Q: What is the target?

A: A Mor transcription activator family protein from Rhodocyclales, possibly just one domain of it.

Q: Here is its sequence: MVKHSATAVAGELAVCEMDLPPSARDLVRWVGWQGAISMIREMPGARIYSPKRGPQHSQKADARYARVAELAGEHGAAALYRAIAGGIFEVPRCAAAMARARNRDIRRAFDAGVNVEELCYRYGVSRRSVYYILKGGDDPEAMPLRQSGQGVLF

And the starting minibinder: MPPSPYDVRAYEDDPEALDALLAGAEQFFLLFMSPVAREIYDGMSPEQKRRVIKRLVDRFLHAPQ

Predicted structure:
């Protein structure tokens, strides 16, 4: 009987056909899985400029470099800036990462006293979504699969 | 060009290193899964999940010609 095998393969293929931006591959190669995850979560869509011959210090460049080094480590930051020397790299955006950043902002604003109605207006989301976010229901890591550097989640 | 240290092929003879690589890669791919894909993935057995992540890593790092 191969019918159950064909059904299982169809499900696996559906997940494997996910669309990934090419810049995500480059980012992983430069800063590793963990550095890439951190940068995508914390600075999705951020534009990083690197001078042609590696990092060149200016007030803006120093602040950006420091943030990248904080998220991806000194070696990761150096590798990234060397690889994109002479150009601009945009940190990959994905629906999940952009939503996670927004939801963190929503939770922070709520804790600072912003009411639910204002959150709906400010972030363009429904009341149902705001309550869902405030209860932690939006966190795909609520069930531990694997935590970075601690325990296995799977 | 030497293979990437994140390439599953480089670790086929080291199951512990392969497991660590796949665990890291899984966390990365979860960021990009749609809600539908995530629901399907979450329903998979551990063996199925391992196959999917290995395939994604291979496809991801060895982009089509």
């Amino acid at each position: 009987m191969v019918k159950h095998s064909a059904t299982a393969v169809a499900g696996e293929l559906a997940v494997c056909e996910m669309d990934l931006p090419p810049s995500a591959r480059d980012l992983v190669r430069w800063v590793g899985w963990q550095g890439a995850i951190s940068m995508i979560r914390e600075m999705p869509g951020a534009r990083i400029y690197s001078p042609k011959r590696g990092p060149q210090h200016s007030q803006k460049a120093d602040a950006r470099y420091a943030r990248v080094a904080e998220l991806a480590g000194e070696h990761g930051a150096a590798a990234l800036y060397r690889a994109i020397a002479g150009g601009i790299f945009e940190v990959p955006r994905c629906a999940a990462a952009m939503a996670r950043a927004r939801n963190r902002d929503i939770r922070r604003a709520f804790d600072a006293g912003v009411n639910v109605e204002e959150l709906c207006y400010r972030y363009g989301v429904s009341r149902r979504s705001v309550y869902y976010i405030l209860k932690g229901g939006d966190d795909p890591e609520a069930m531990p699969l694997r935590q970075s550097g601690q325990g296995v989640l799977f | 060009m030497p293979p990437s240290p994140y390439d599953v092929r480089a670790y086929e003879d080291d199951p512990e290193a392969l497991d660590a690589l796949l665990a890291g890669a899984e966390q990365f791919f979860l960021l990009f899964m749609s809600p539908v894909a995530r629901e399907i993935y979450d329903g998979m057995s551990p063996e199925q999940k391992r196959r999917v992540i290995k395939r994604l890593v291979d496809r991801f790092l060895h982009a089509p010609q």

Where does it sit?

A: On a mostly helical surface that includes the target's Val15, Leu20, Trp33 and Ile37. All structures and binding effects here are computed, not measured in a laboratory.

Q: Mutations are in the binder, and the contacts listed for them are target residues. What about p.Phe28Gly + p.Arg51His? Phe28, in helix 1, touches Val28, Trp33, Ala36, Ile37 and Ile40; Arg51, in helix 3, forms a salt bridge with Glu12.

A: The mutant scores far below the parent sequence, with no reliable placement. Losing a large hydrophobic group and a charge pair could both matter.

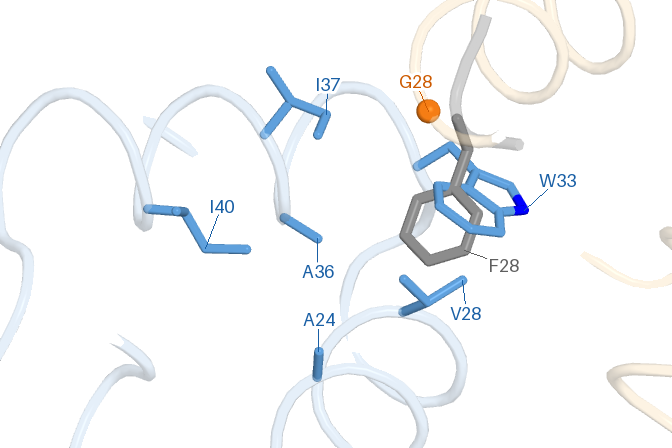
The p.Phe28Gly site near target Val28, Trp33 and Ile37, with the old side chain gray, the new orange and target residues blue. Only one of the repeated predictions is pictured each time, with dashes for its possible hydrogen bonds; the description keeps to bonds found in a majority of the models.

Q: And p.Ala25Val + p.Glu26Tyr + p.Phe29His + p.Leu31Tyr, in helix 1? Ala25 meets Trp33; Glu26 has no lasting partner; Phe29 meets Met18, Leu20 and Trp33; Leu31 meets Ile37, Ile40 and Arg41.

A: Predicted binding is about unchanged. Val25 and His29 touch Trp33, Tyr26 stays free, and Tyr31 reaches Ile37, Arg41 and Cys94. Gains and losses may cancel.

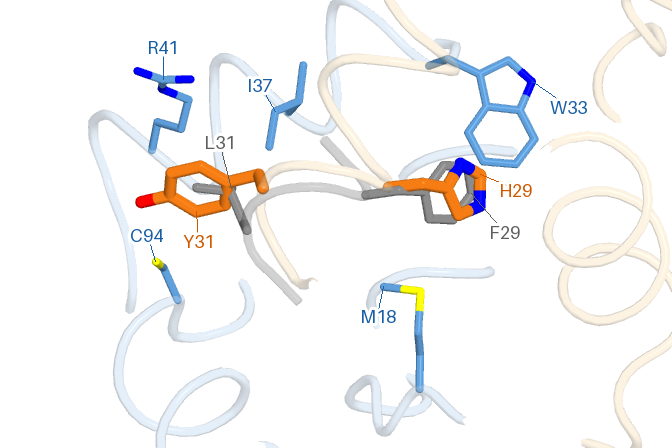
The p.Leu31Tyr and p.Phe29His sites with target Met18, Trp33, Ile37 and Arg41.

Q: What of p.Tyr6Glu + p.Ala25Arg + p.Phe32Leu + p.Val52Glu? Loop residue Tyr6 touches Gly32 and Trp33, and Ala25 touches Trp33. Phe32, in helix 1, contacts Leu20, Pro21, Ile40 and Cys94; Val52, in helix 3, contacts Glu12, Val15 and Cys16.

A: This is computed to be strongly unfavorable, leaving no trustworthy pose. Charges at largely nonpolar contacts are a plausible cause, though no mutation is isolated.

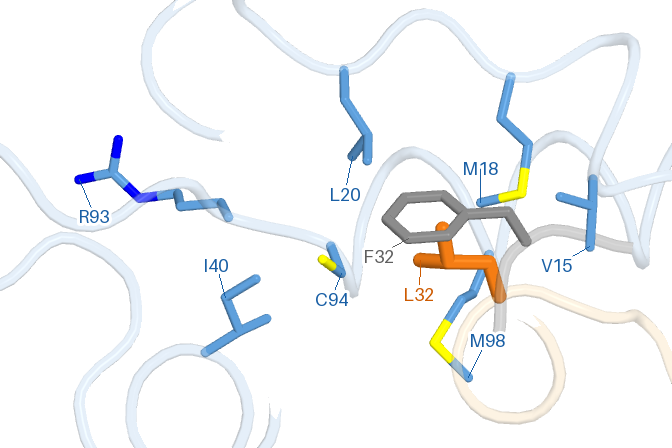
The p.Phe32Leu site with target Leu20, Ile40 and Cys94.

Q: How about p.Arg59Met? This helix 3 arginine hydrogen-bonds to the backbone of Cys16.

A: It scores level with the parent sequence. Met59 only grazes Cys16, so that bond seems dispensable.

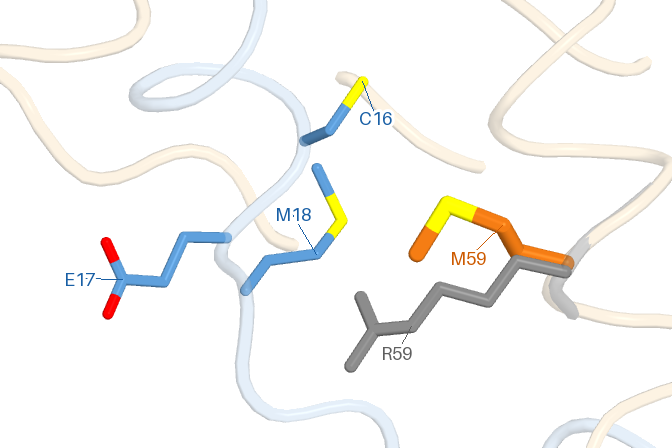
The p.Arg59Met site with target Cys16, Glu17 and Met18.

Q: And p.Ala25Gln + p.Glu26Arg + p.Gln27Lys + p.Phe32Trp? Ala25 touches Trp33, Glu26 is free, Gln27 brushes Gln34 and Ile37, and Phe32 lies against Leu20, Pro21, Ile40 and Cys94.

A: The effect is computed to be neutral. The first three positions behave as before, while Trp32 trades Ile40 for Pro92 and Arg93. A bigger aromatic ring apparently fits.

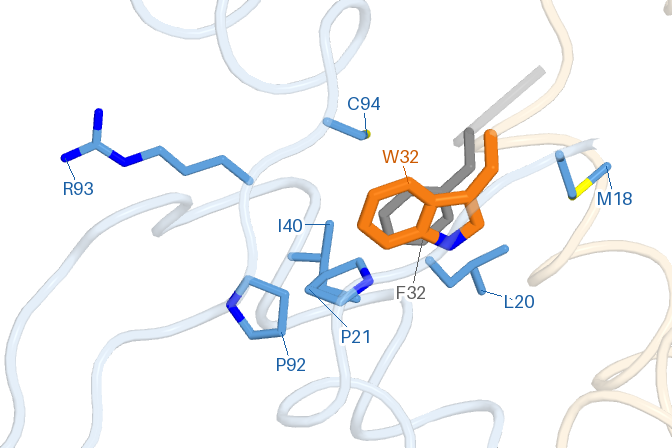
The p.Phe32Trp site with target Leu20, Pro21, Pro92, Arg93 and Cys94.

Q: What does p.Ile40His do? The binder's Ile40, in helix 2, rests on Gly11 and Val15.

A: Little change in binding is predicted. His40 keeps only Gly11, suggesting that touching Val15 from here adds little.

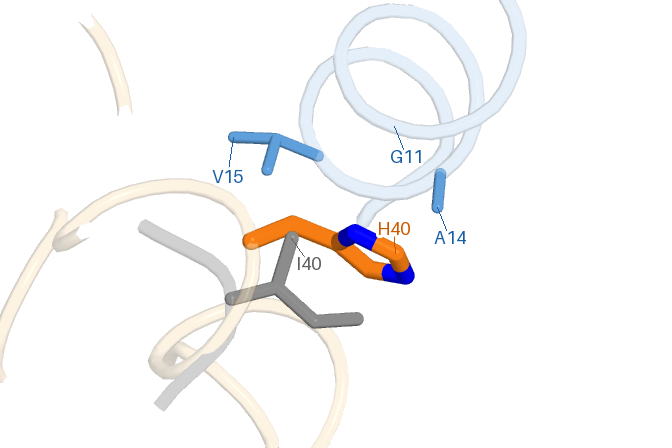
The p.Ile40His site with target Gly11 and Val15.

Q: And p.Leu31Lys, replacing the leucine against Ile37, Ile40 and Arg41?

A: It is predicted to weaken binding. Lys31 only skims Ile37, Arg41 and Met98, probably giving up hydrophobic contact while bringing positive charge near the target's arginine.

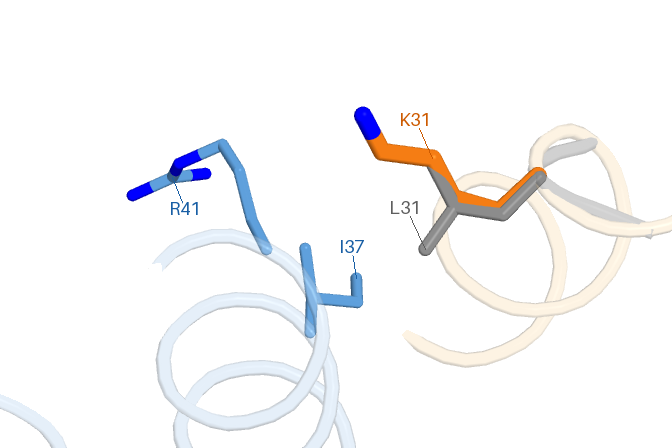
The p.Leu31Lys site with target Ile37 and Arg41.

Q: What about p.Tyr6Arg, where the tyrosine meets Gly32 and Trp33?

A: The modelled interface is about as good as before. Arg6 finds no stable partner, so the ring appears unnecessary.

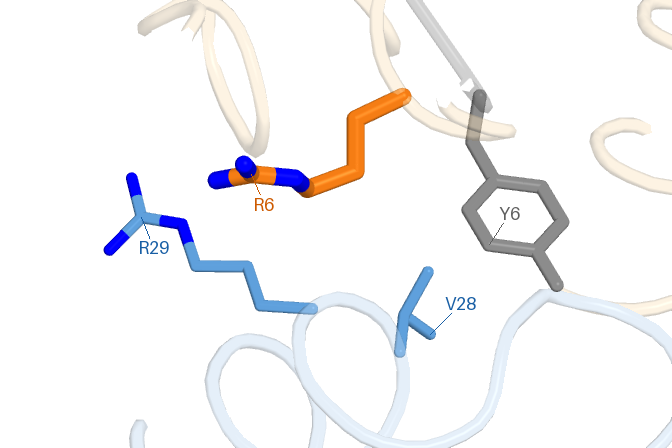
The p.Tyr6Arg site with target Val28 and Arg29.

Q: And p.Phe60Leu + p.Ala63Pro? Phe60, in helix 3, contacts Leu20, Ala24, Arg25, Val28 and Trp33, with a backbone hydrogen bond to Arg25. Ala63, in the tail, brushes Arg25.

A: The modelled interface improves, and this becomes the parent sequence. Leu60 keeps those contacts except Ala24 and the hydrogen bond; Pro63 still brushes Arg25. The binder's Phe28 gains Ala24, and its Gln48 gains Glu12. Leucine may fit more easily, or proline may stiffen the tail.

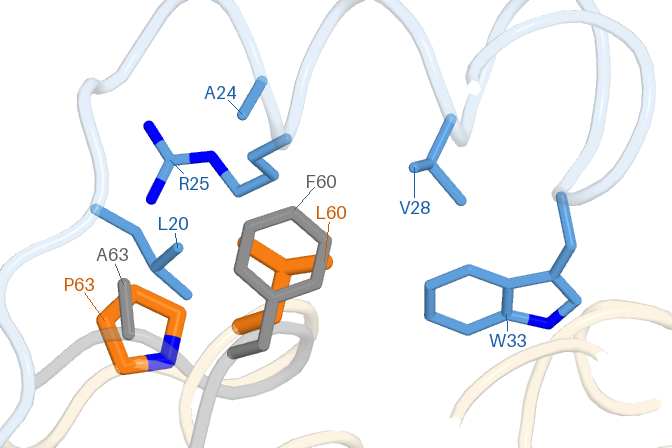
The p.Phe60Leu and p.Ala63Pro sites with target Leu20, Arg25, Val28 and Trp33.

Q: What of p.Arg38Lys + p.Met44Lys + p.Val52Trp + p.Leu60Met? Arg38, in helix 2, is free; loop residue Met44 touches Glu12 and Val15; Val52 touches those and Cys16; Leu60 meets Leu20, Arg25, Val28 and Trp33.

A: This is expected to hurt badly. The binder shifts, neither lysine holds a contact, and Trp52 only grazes Gly11 and Glu12, while Met60 keeps leucine's partners. Disruption around the target's Val15 is the likelier cause.

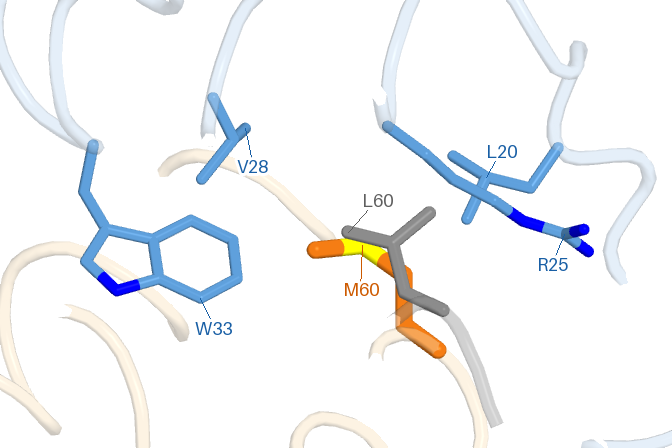
The p.Leu60Met site with target Leu20, Arg25, Val28 and Trp33.

Q: And p.Tyr41Trp + p.Leu60His? Tyr41, in helix 2, rests on Val15, and Leu60 on Leu20, Arg25, Val28 and Trp33.

A: The mutant scores on a par with the parent sequence. Trp41 hardly reaches Val15. His60 touches Asp19 and Leu20 and hydrogen-bonds to Met18's backbone and, through its own backbone, to Arg25. Polar bonds may offset lost packing.

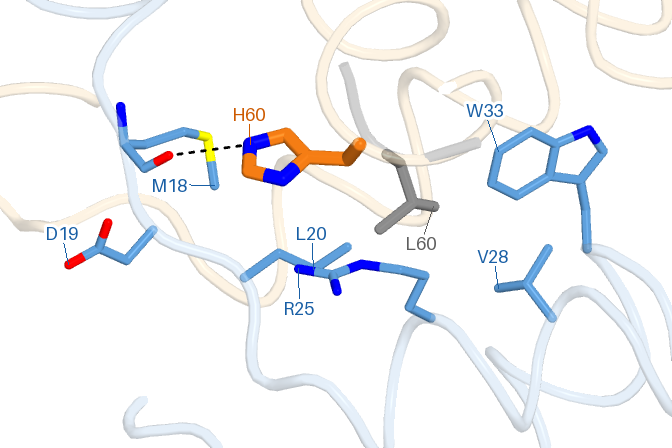
The p.Leu60His site with target Met18, Asp19, Leu20 and Arg25.

Q: How about p.Leu31Tyr + p.Ser34Thr + p.Val36Leu + p.Leu56Gln? Leu31 meets Ile37, Ile40 and Arg41. Ser34, in a loop, and Val36, in helix 2, lack steady partners. Leu56, in helix 3, touches Cys16 and Met18.

A: The set is predicted to strengthen binding and is carried forward. In a shifted pose, Tyr31 keeps Ile37 and Arg41, Thr34 touches Ala101 and hydrogen-bonds to Asp105, and Leu36 also meets Asp105. Gln56 touches Glu17 and hydrogen-bonds to Cys16's backbone. The wider footprint may explain the gain, but no single mutation can be credited.

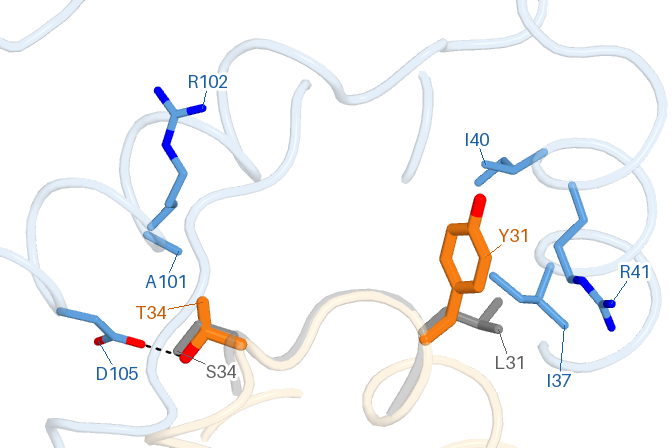
The p.Leu31Tyr and p.Ser34Thr sites with target Ile37, Arg41, Ala101 and Asp105.

Q: And p.Tyr31Arg + p.Leu61Gln? Tyr31 lies against Ile37 and Arg41; the backbone of Leu61, in helix 3, hydrogen-bonds to Arg29.

A: The modelled interface deteriorates sharply. Gln61 bonds to Arg29, but Arg31 sits close to the target's like-charged Arg41. Repulsion would fit the earlier lysine result, though Gln61 may contribute.

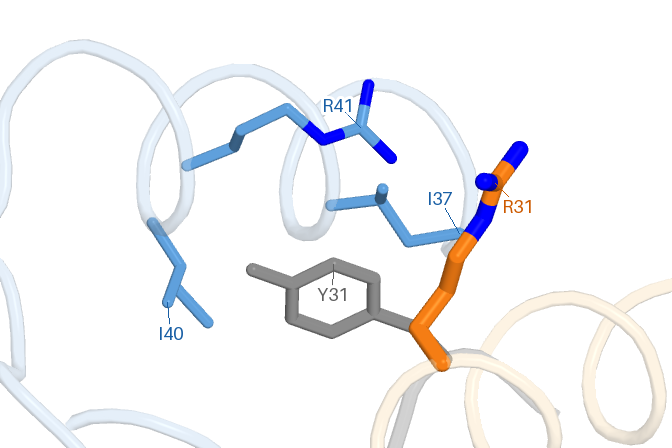
The p.Tyr31Arg site with target Ile37, Ile40 and Arg41.

Q: What about p.Ile40Glu? The binder's Ile40 now touches Val15.

A: It is expected to make little difference. Glu40 touches Gly11 instead, and the binder's Gln56 and Arg59 lose their links to Cys16 and Glu17. As with histidine, this position seems tolerant.

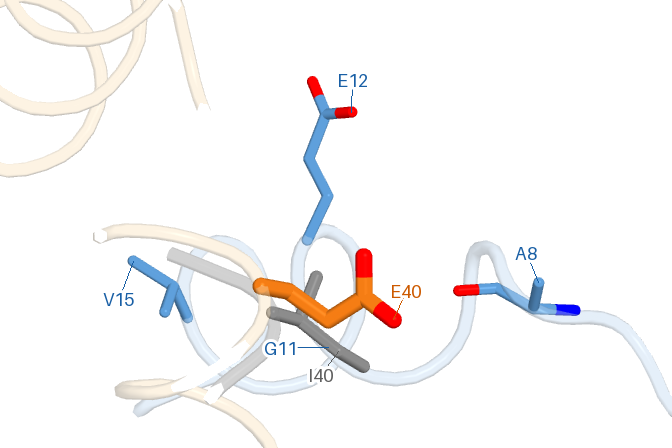
The p.Ile40Glu site with target Gly11, Glu12 and Val15.

Q: And p.Phe32Ile? Phe32 now contacts Met18, Leu20, Ile37, Ile40, Cys94 and Met98.

A: It is predicted to weaken binding greatly. Ile32 retains only Leu20 and Met98. The smaller, branched side chain probably cannot fill this hollow, consistent with tryptophan being tolerated and leucine appearing in a much poorer mutant.

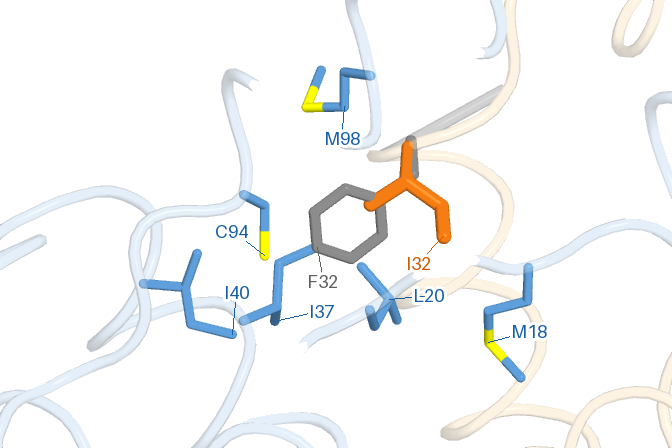
The p.Phe32Ile site with target Leu20, Ile37, Ile40, Cys94 and Met98.

Q: What does p.Val57Ala do? Val57, in helix 3, touches Trp33.

A: It is computed to be favorable and is kept. Ala57 still touches Trp33, which the binder's Leu21 now reaches too, and the binder's Ser4 hydrogen-bonds to Arg29's backbone. A smaller side chain may let the binder settle around the tryptophan.

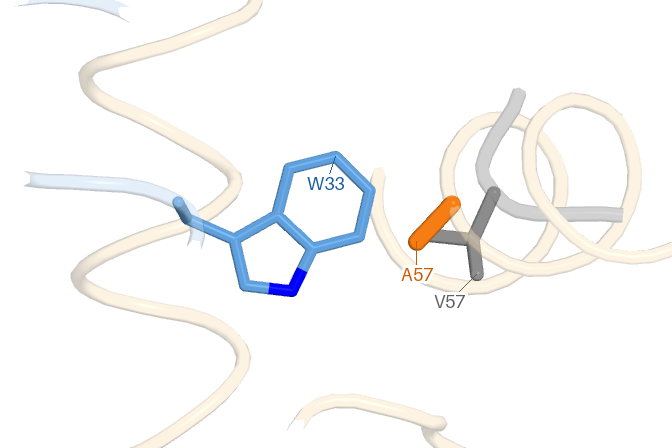
The p.Val57Ala site with target Trp33.

Q: Which design is best overall?

A: That one, carrying p.Leu31Tyr + p.Ser34Thr + p.Val36Leu + p.Leu56Gln + p.Val57Ala + p.Phe60Leu + p.Ala63Pro. It scores far above the start, with a confidently predicted interface.

Its sequence is: MPPSPYDVRAYEDDPEALDALLAGAEQFFLYFMTPLAREIYDGMSPEQKRRVIKRQADRLLHPPQ

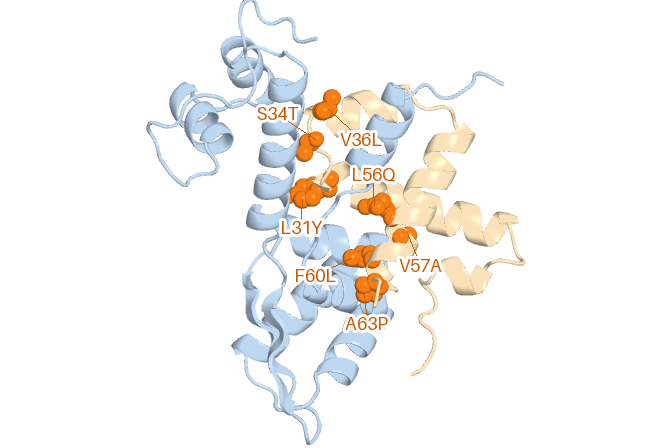
The final complex, with the target pale blue, the binder pale orange and side chains differing from the start as orange spheres.

Q: What does this target want from a binder?

A: The predictions favor a hydrophobic center: a large aromatic at binder position 32, by the target's Leu20, Ile40 and Cys94, and probably Phe28 against its Trp33 and Ile37. They favor alanine over valine at 57, and leucine or tyrosine at 31. Leu60 with Pro63 is favored as a pair, as is the group of Tyr31, Thr34, Leu36 and Gln56, which adds hydrogen bonds to the target's Asp105 and Cys16. Binder positions 6, 40 and 59 look tolerant.

They disfavor positive charge at 31 and shrinking 32. Less certainly, since these mutations came in groups, they argue against stripping Phe28 or disturbing the binder's Met44, Arg51 and Val52 around the target's Glu12 and Val15.